# Exploring an antibody interface on a Phytophthora TFIIS N-terminal domain

The target was a TFIIS N-terminal domain-containing protein from *Phytophthora kernoviae*, possibly just one domain of it. The site was a largely helical surface mixing hydrophobic side chains with lysines and an arginine.

Target sequence: MTTVLDDLRAAKSNESYAKIIKILKRLNKMDVMLTDLRSTSIGKAVNKLRKHDDTEIKALSAKLKEKWTSLMDKKDTHSCDAYVQSKS

Starting antibody Fv: VH: EVQLVESGAEVKKPGSSVKVSCMASGGFFSFLAWSWVRQAPGQGLEWMGGIIPAFGDANYAQKFQGRVTITADASTSTVYMELSSLRSEDTAVYYCARNRPEHRFSLTFTGLDVWGQGTTVTVSS VL: QSALTQPASLSGSPGQSITISCSGSSSDVEDLDDVSWYQQHPGKAPKLIIYDDDDRPSGVSDRLSGSKSGTTASLTISGLQAEDEADYYCSSDANQFTMVFGGGTKLTVL

No binding was measured; all structures and outcomes here were computed. H: and L: mark heavy- and light-chain residues, numbered sequentially along each chain, and unprefixed residues belong to the target. Each mutant was built on and compared with the template, the best design so far.

## H:Ser106Leu and L:Phe97Asp

H:Ser106, in CDR-H3, grazed Gly43, Lys44 and Asn47, while L:Phe97, in CDR-L3, rested against Arg38. The mutant ranked about level with the template and was set aside. In a shifted pose, leucine packed against the residues serine had grazed, but aspartate found no steady partner. Gain and loss may have cancelled.

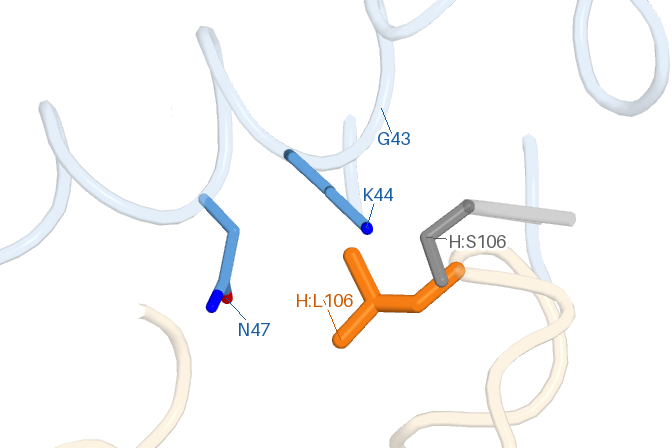
H:Ser106Leu beside Gly43, Lys44 and Asn47, with the old side chain gray, the new one orange and target residues blue. These views use one predicted model apiece and draw its polar contacts as dashes; only those that persist from model to model count as bonds in the text.

## H:Phe55Tyr and L:Asp33Trp

H:Phe55, in CDR-H2, lay against Leu34 and Arg38; L:Asp33, in CDR-L1, formed salt bridges with Lys44 and Lys48. Predicted binding was far weaker. No reliable pose emerged, though trading a lysine-paired charge for a bulky ring was a plausible cause.

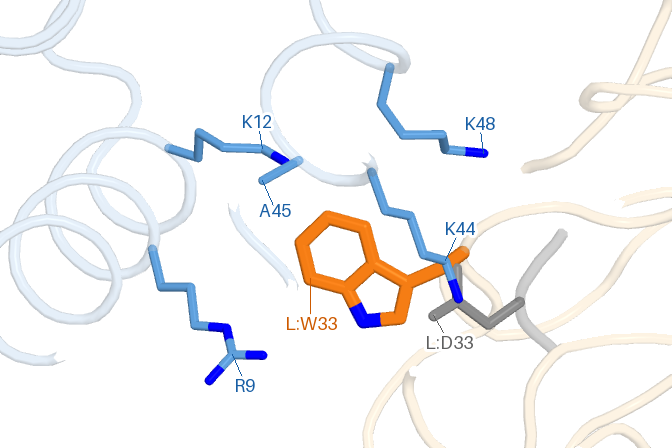
L:Asp33Trp with Lys44, Ala45 and Lys48 among its neighbors.

## H:Arg104Leu and H:Ser106Gln

Within CDR-H3, H:Arg104 made a salt bridge with Asp73, and H:Ser106 brushed Gly43, Lys44 and Asn47. This mutant ranked far lower. Its pose was too uncertain to interpret, but leucine could not have supplied arginine's charge.

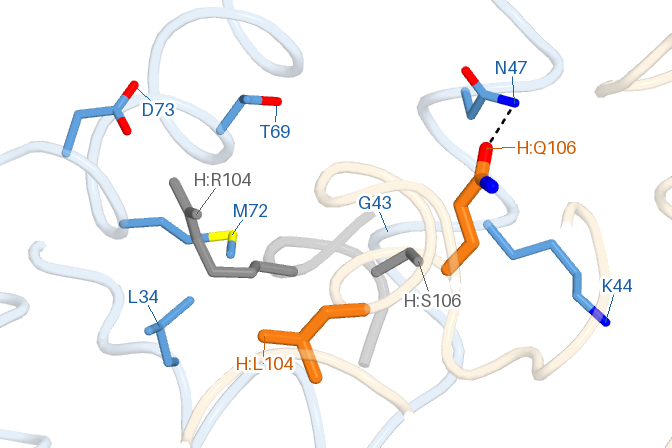
H:Arg104Leu and H:Ser106Gln near Gly43, Lys44, Asn47, Met72 and Asp73.

## H:Arg104Ser and L:Asp34Ser

These changes replaced Asp73's partner and a CDR-L1 aspartate that skimmed Lys44 and Lys48. The modelled interaction got much weaker. The pose moved, H:Ser104 lay against Met72, and L:Ser34 only grazed Lys44. Both mutants lacking H:Arg104 had fallen steeply, suggesting that its salt bridge mattered.

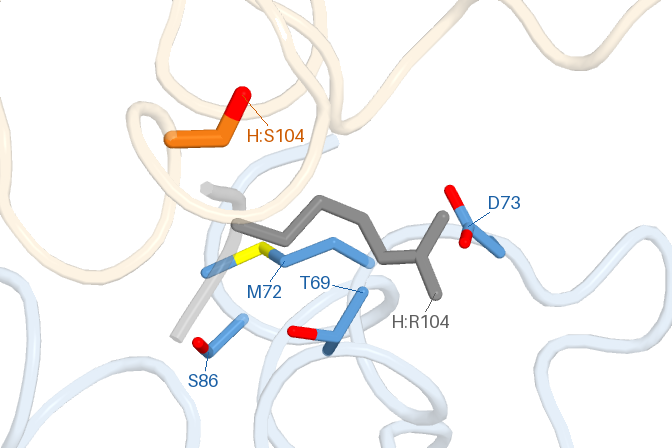
H:Arg104Ser near Thr69, Met72 and Asp73.

## H:Phe31Ile and H:Phe105Gly

H:Phe31, in CDR-H1, contacted Leu34, Met72, Lys75 and Asp76; H:Phe105, in CDR-H3, contacted Asn47, Lys65 and Trp68. The mutant was predicted to bind more weakly. Isoleucine kept only Met72 and Asp76, and glycine made just glancing contacts. Removing the rings probably left hydrophobic surface poorly covered.

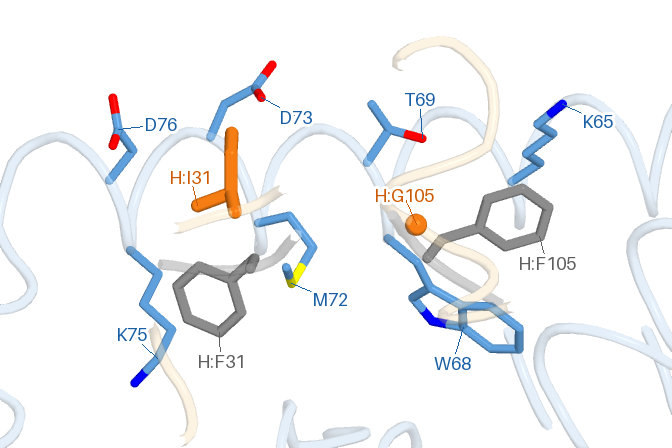
H:Phe31Ile and H:Phe105Gly around Lys65, Trp68, Met72 and Asp76.

## H:Leu107Asn and L:Asp55Asn

H:Leu107, in CDR-H3, nestled against Leu37, Arg38 and Met72, while L:Asp55, in CDR-L2, paired with Lys51. The mutant ranked lower. The pose shifted, with H:Asn107 hydrogen-bonding to the Arg38 backbone and L:Asn55 to Lys51. These bonds apparently did not repay the lost packing and charge.

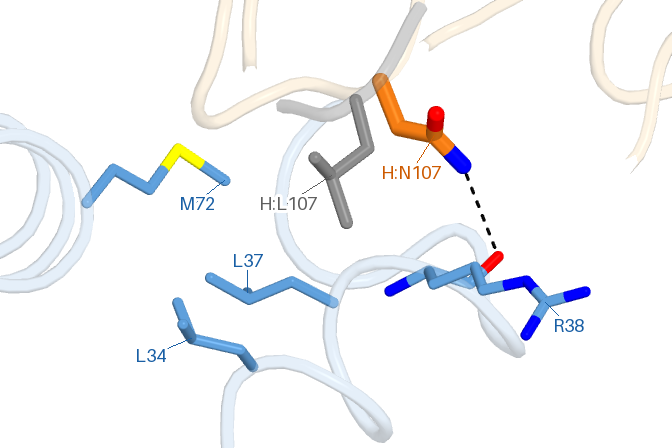
H:Leu107Asn among Leu34, Leu37, Arg38 and Met72.

## H:Arg100Gly and H:His103Leu

In CDR-H3, H:Arg100 had no steady target contact and H:His103 only brushed Asn47. Predicted binding was stronger, and this mutant became the template.

Neither new residue held a steady contact. Elsewhere, H:Arg104 gained packing against Met72 and H:Phe29 a backbone hydrogen bond to Asp76, while H:Leu107 lost Met72 and H:Thr108 lost Lys44. The contacts offered no clear explanation; a reshaped loop, or less positive charge facing a basic site, may have helped.

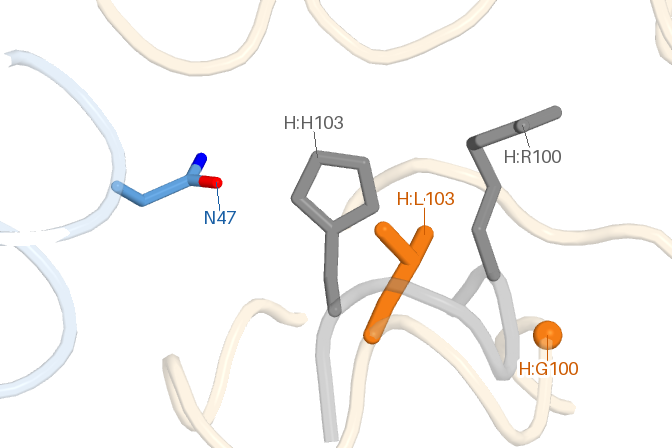
H:Arg100Gly and H:His103Leu with Asn47.

## H:Ser30Ala and H:Phe55Gln

H:Ser30, in CDR-H1, hydrogen-bonded to Asp76 and Thr77, and H:Phe55 covered Leu34 and Arg38. The modelled interaction weakened. Alanine kept the backbone bonds but lost the hydroxyl's. Glutamine bonded to the Arg38 backbone, and the salt bridge from H:Asp57 to Arg38 disappeared. A loosened hold around that arginine was a likely contributor.

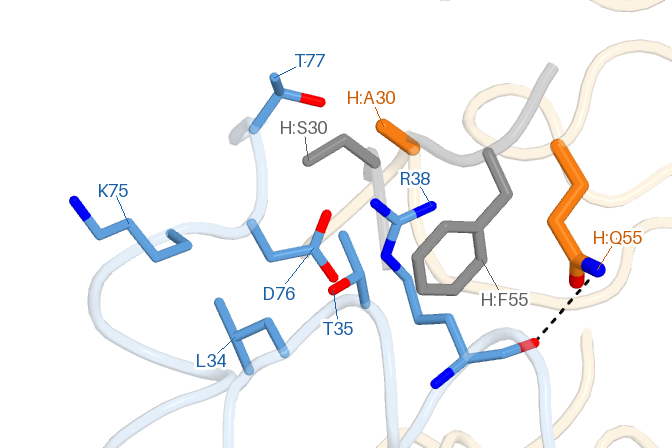
H:Ser30Ala and H:Phe55Gln near Leu34, Arg38, Asp76 and Thr77.

## H:Ser106Leu and L:Phe97Asn

H:Ser106 still grazed Gly43, Lys44 and Asn47, while L:Phe97 now rested on Lys44. The mutant ranked higher and took over as the template.

Leucine packed against serine's former neighbors, and asparagine had no steady contact. As the pose shifted, H:Glu102 paired with Lys65, H:Arg104 reached Thr69 and H:Leu107 regained Met72, although CDR-H1 lost contacts with His78 and Ser79. Fuller CDR-H3 packing probably helped. Yet the same leucine had brought no gain alongside L:Asp97 in the earlier template, so any benefit seemed to depend on context.

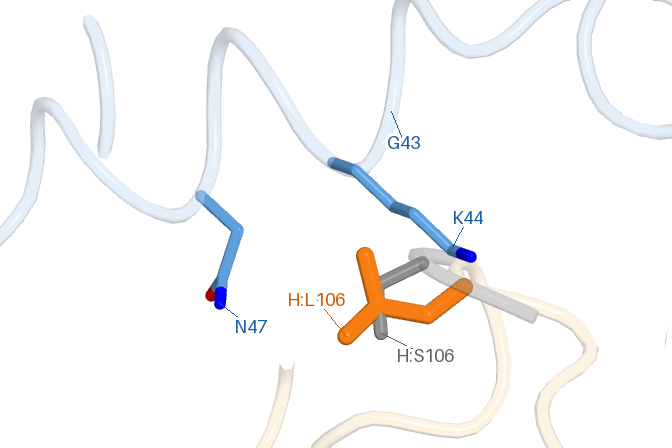
H:Ser106Leu beside Gly43, Lys44 and Asn47.

## H:Phe105Tyr and L:Asp54Ile

H:Phe105 now sat among Gly43, Asn47, Lys65, Trp68 and Met72; L:Asp54, in CDR-L2, formed a salt bridge with Lys51. Weaker binding was predicted. Tyrosine added a hydrogen bond to Asn47 but lost Met72, and isoleucine merely leaned on Lys51. Either loss could have been responsible.

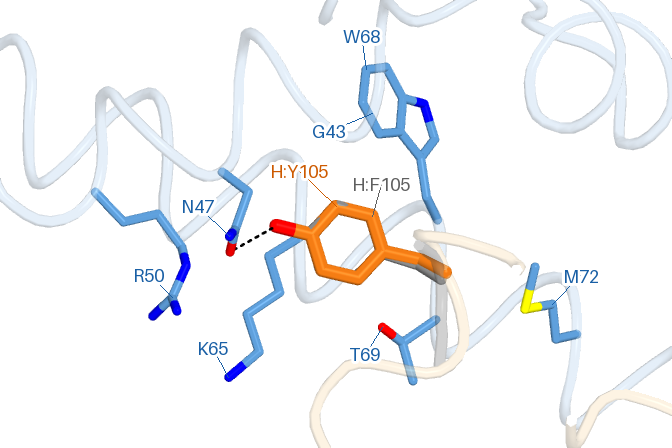
H:Phe105Tyr among Gly43, Asn47, Lys65, Trp68 and Met72.

## H:Gly56Asp and H:Gly111Ala

Neither glycine, in CDR-H2 and CDR-H3 respectively, touched the target steadily. The mutant ranked below the template. The replacements also lacked steady contacts, but the pose moved: H:Arg104 left Thr69 while H:Phe55 gained Leu34. The cause was unclear, though glycine permits backbone shapes that other residues resist.

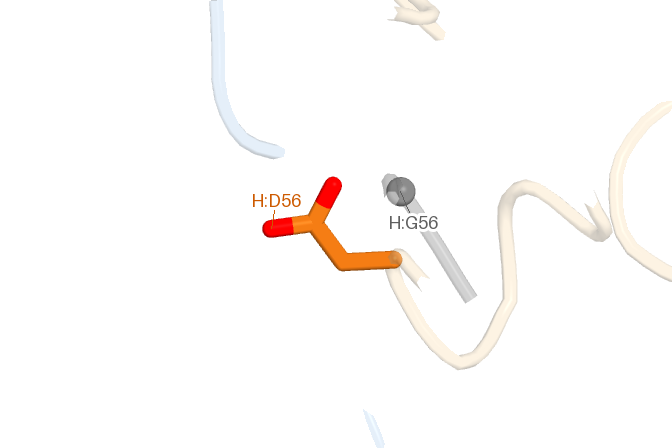
H:Gly56Asp, with no target residue close enough to draw.

## H:Ala54Gly and H:Pro101Ala

H:Ala54, in CDR-H2, and H:Pro101, in CDR-H3, had no lasting target partners. Predicted binding weakened. The new residues had none either, and again the pose shifted and H:Arg104 lost Thr69. Both changes could have loosened their loops, but the contacts did not settle this.

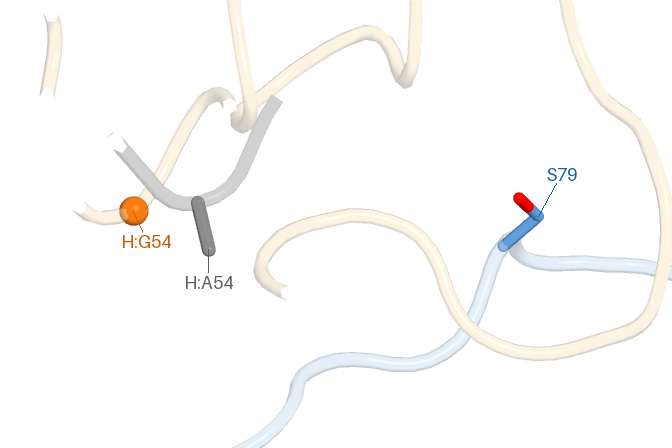
H:Ala54Gly near Ser79.

## H:Phe55Asp and H:Phe105Trp

H:Phe55 lay against Arg38, and H:Phe105 filled the space by Gly43, Asn47, Lys65, Trp68 and Met72. The mutant ranked far lower. H:Asp55 formed a salt bridge with Arg38, but H:Asp57 lost its own. Tryptophan spread to Val46, Arg50 and Thr69 while giving up Met72. The new charge seemingly just displaced an existing pairing, and the larger ring may have fitted poorly.

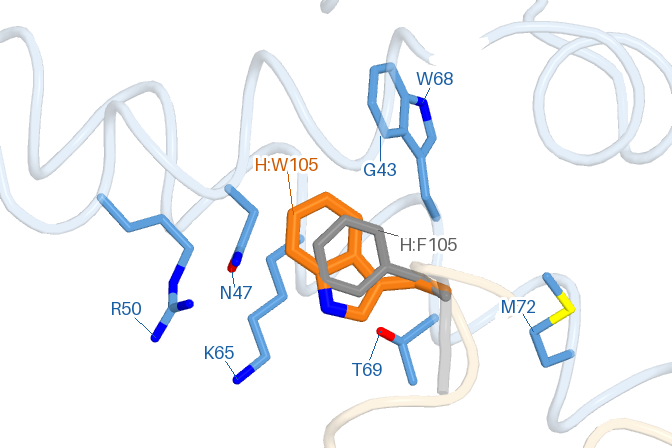
H:Phe105Trp amid Asn47, Arg50, Lys65, Trp68, Thr69 and Met72.

## H:Ser30Ala and L:Asp93Ser

H:Ser30 now bonded through its backbone to Asp81, and L:Asp93, in CDR-L3, paired with Lys44. Predicted binding hardly changed, and the template stayed. Both interactions faded, but in the shifted pose L:Asp33 picked up Lys44, perhaps compensating. Alanine's tolerance here also pointed toward H:Phe55Gln as the costlier half of the earlier pair, albeit in a different template.

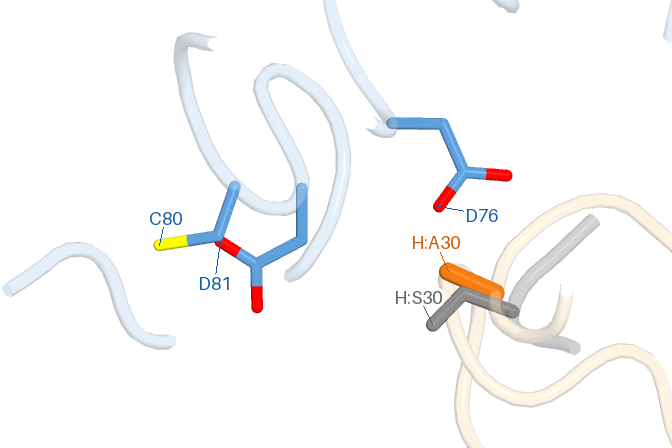
H:Ser30Ala near Asp76, Cys80 and Asp81.

## H:Ser30Trp and L:Asp55Thr

These changes replaced the serine bonded to Asp81 and an aspartate paired with Lys51. The mutant ranked about the same and was not kept. Tryptophan settled against His78, and threonine only skimmed Lys51. Neighboring aspartates may have sufficed for that lysine, hinting that H:Leu107Asn had mattered more than L:Asp55Asn earlier.

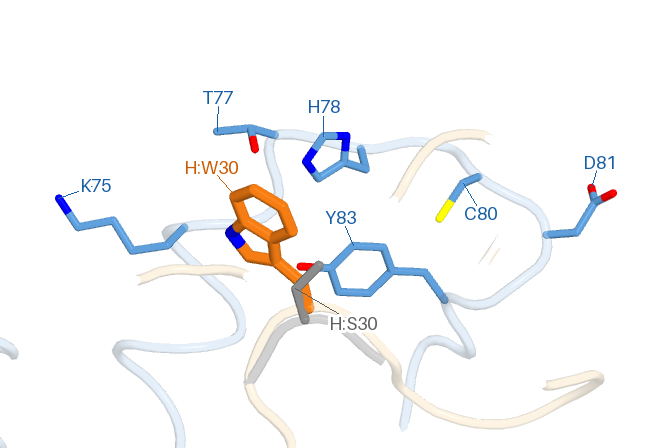
H:Ser30Trp near Thr77, His78, Asp81 and Tyr83.

## H:Phe105Glu and H:Leu107Phe

H:Phe105 occupied its niche by Trp68, while H:Leu107 contacted Leu37, Arg38 and Met72. The modelled interaction got weaker. The pose shifted, H:Phe107 kept leucine's partners, and H:Glu105 only brushed Lys65, Thr69 and Met72. H:Glu102 also lost its salt bridge to Lys65. Putting a charge in the ring's place was the likelier problem.

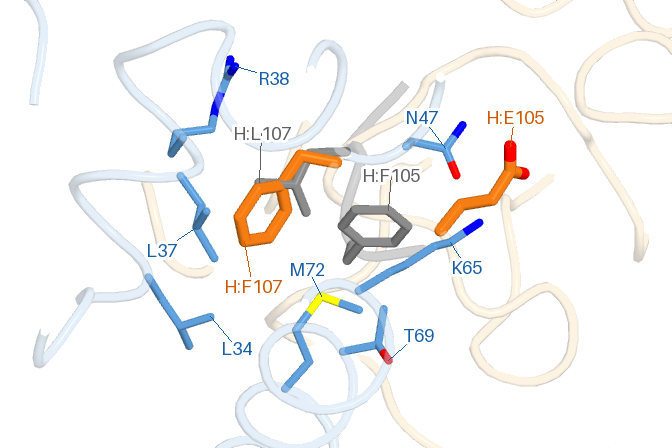
H:Phe105Glu and H:Leu107Phe near Leu37, Arg38, Lys65 and Met72.

## The best design

The best design carried H:Arg100Gly, H:His103Leu, H:Ser106Leu and L:Phe97Asn. It ranked far higher than the start, with a confidently predicted interface.

Final sequence: VH: EVQLVESGAEVKKPGSSVKVSCMASGGFFSFLAWSWVRQAPGQGLEWMGGIIPAFGDANYAQKFQGRVTITADASTSTVYMELSSLRSEDTAVYYCARNGPELRFLLTFTGLDVWGQGTTVTVSS VL: QSALTQPASLSGSPGQSITISCSGSSSDVEDLDDVSWYQQHPGKAPKLIIYDDDDRPSGVSDRLSGSKSGTTASLTISGLQAEDEADYYCSSDANQNTMVFGGGTKLTVL

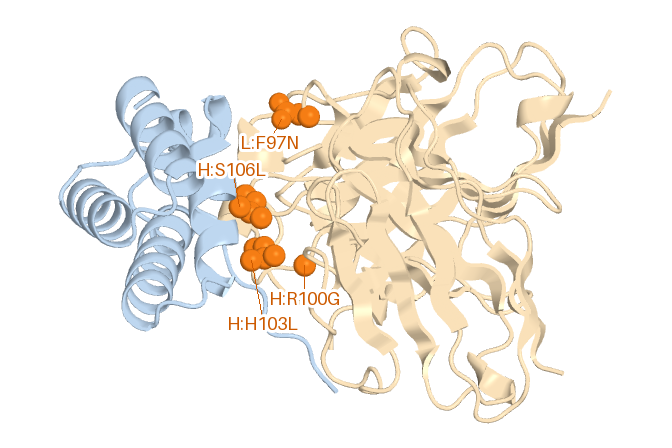
The final complex, with the target pale blue, the binder pale orange and changed side chains as orange spheres.

## What this target wants

The predictions favored a hydrophobic center: phenylalanine at H:105 beside Trp68 and Met72, leucine at H:106 over Gly43, Lys44 and Asn47, and a nonpolar side chain at H:107 against Leu37 and Met72. H:Phe31 and H:Phe55 extended this packing to Leu34 and Arg38.

Around it, they favored complementary charges: H:Arg104 for Asp73, H:Asp57 for Arg38, H:Glu102 for Lys65, L:Asp33 for Lys48, and CDR-L2 aspartates for Arg50 and Lys51. H:30, L:55 and L:93 appeared more forgiving.

The predictions argued against removing H:Arg104, replacing the phenylalanines at H:55 or H:105 even with other aromatics, and making H:107 polar. Loop glycines, alanine and proline away from the target also deserved caution, although changing other peripheral CDR-H3 residues paid off. Since every mutant carried paired changes, these preferences remain inferences about individual positions.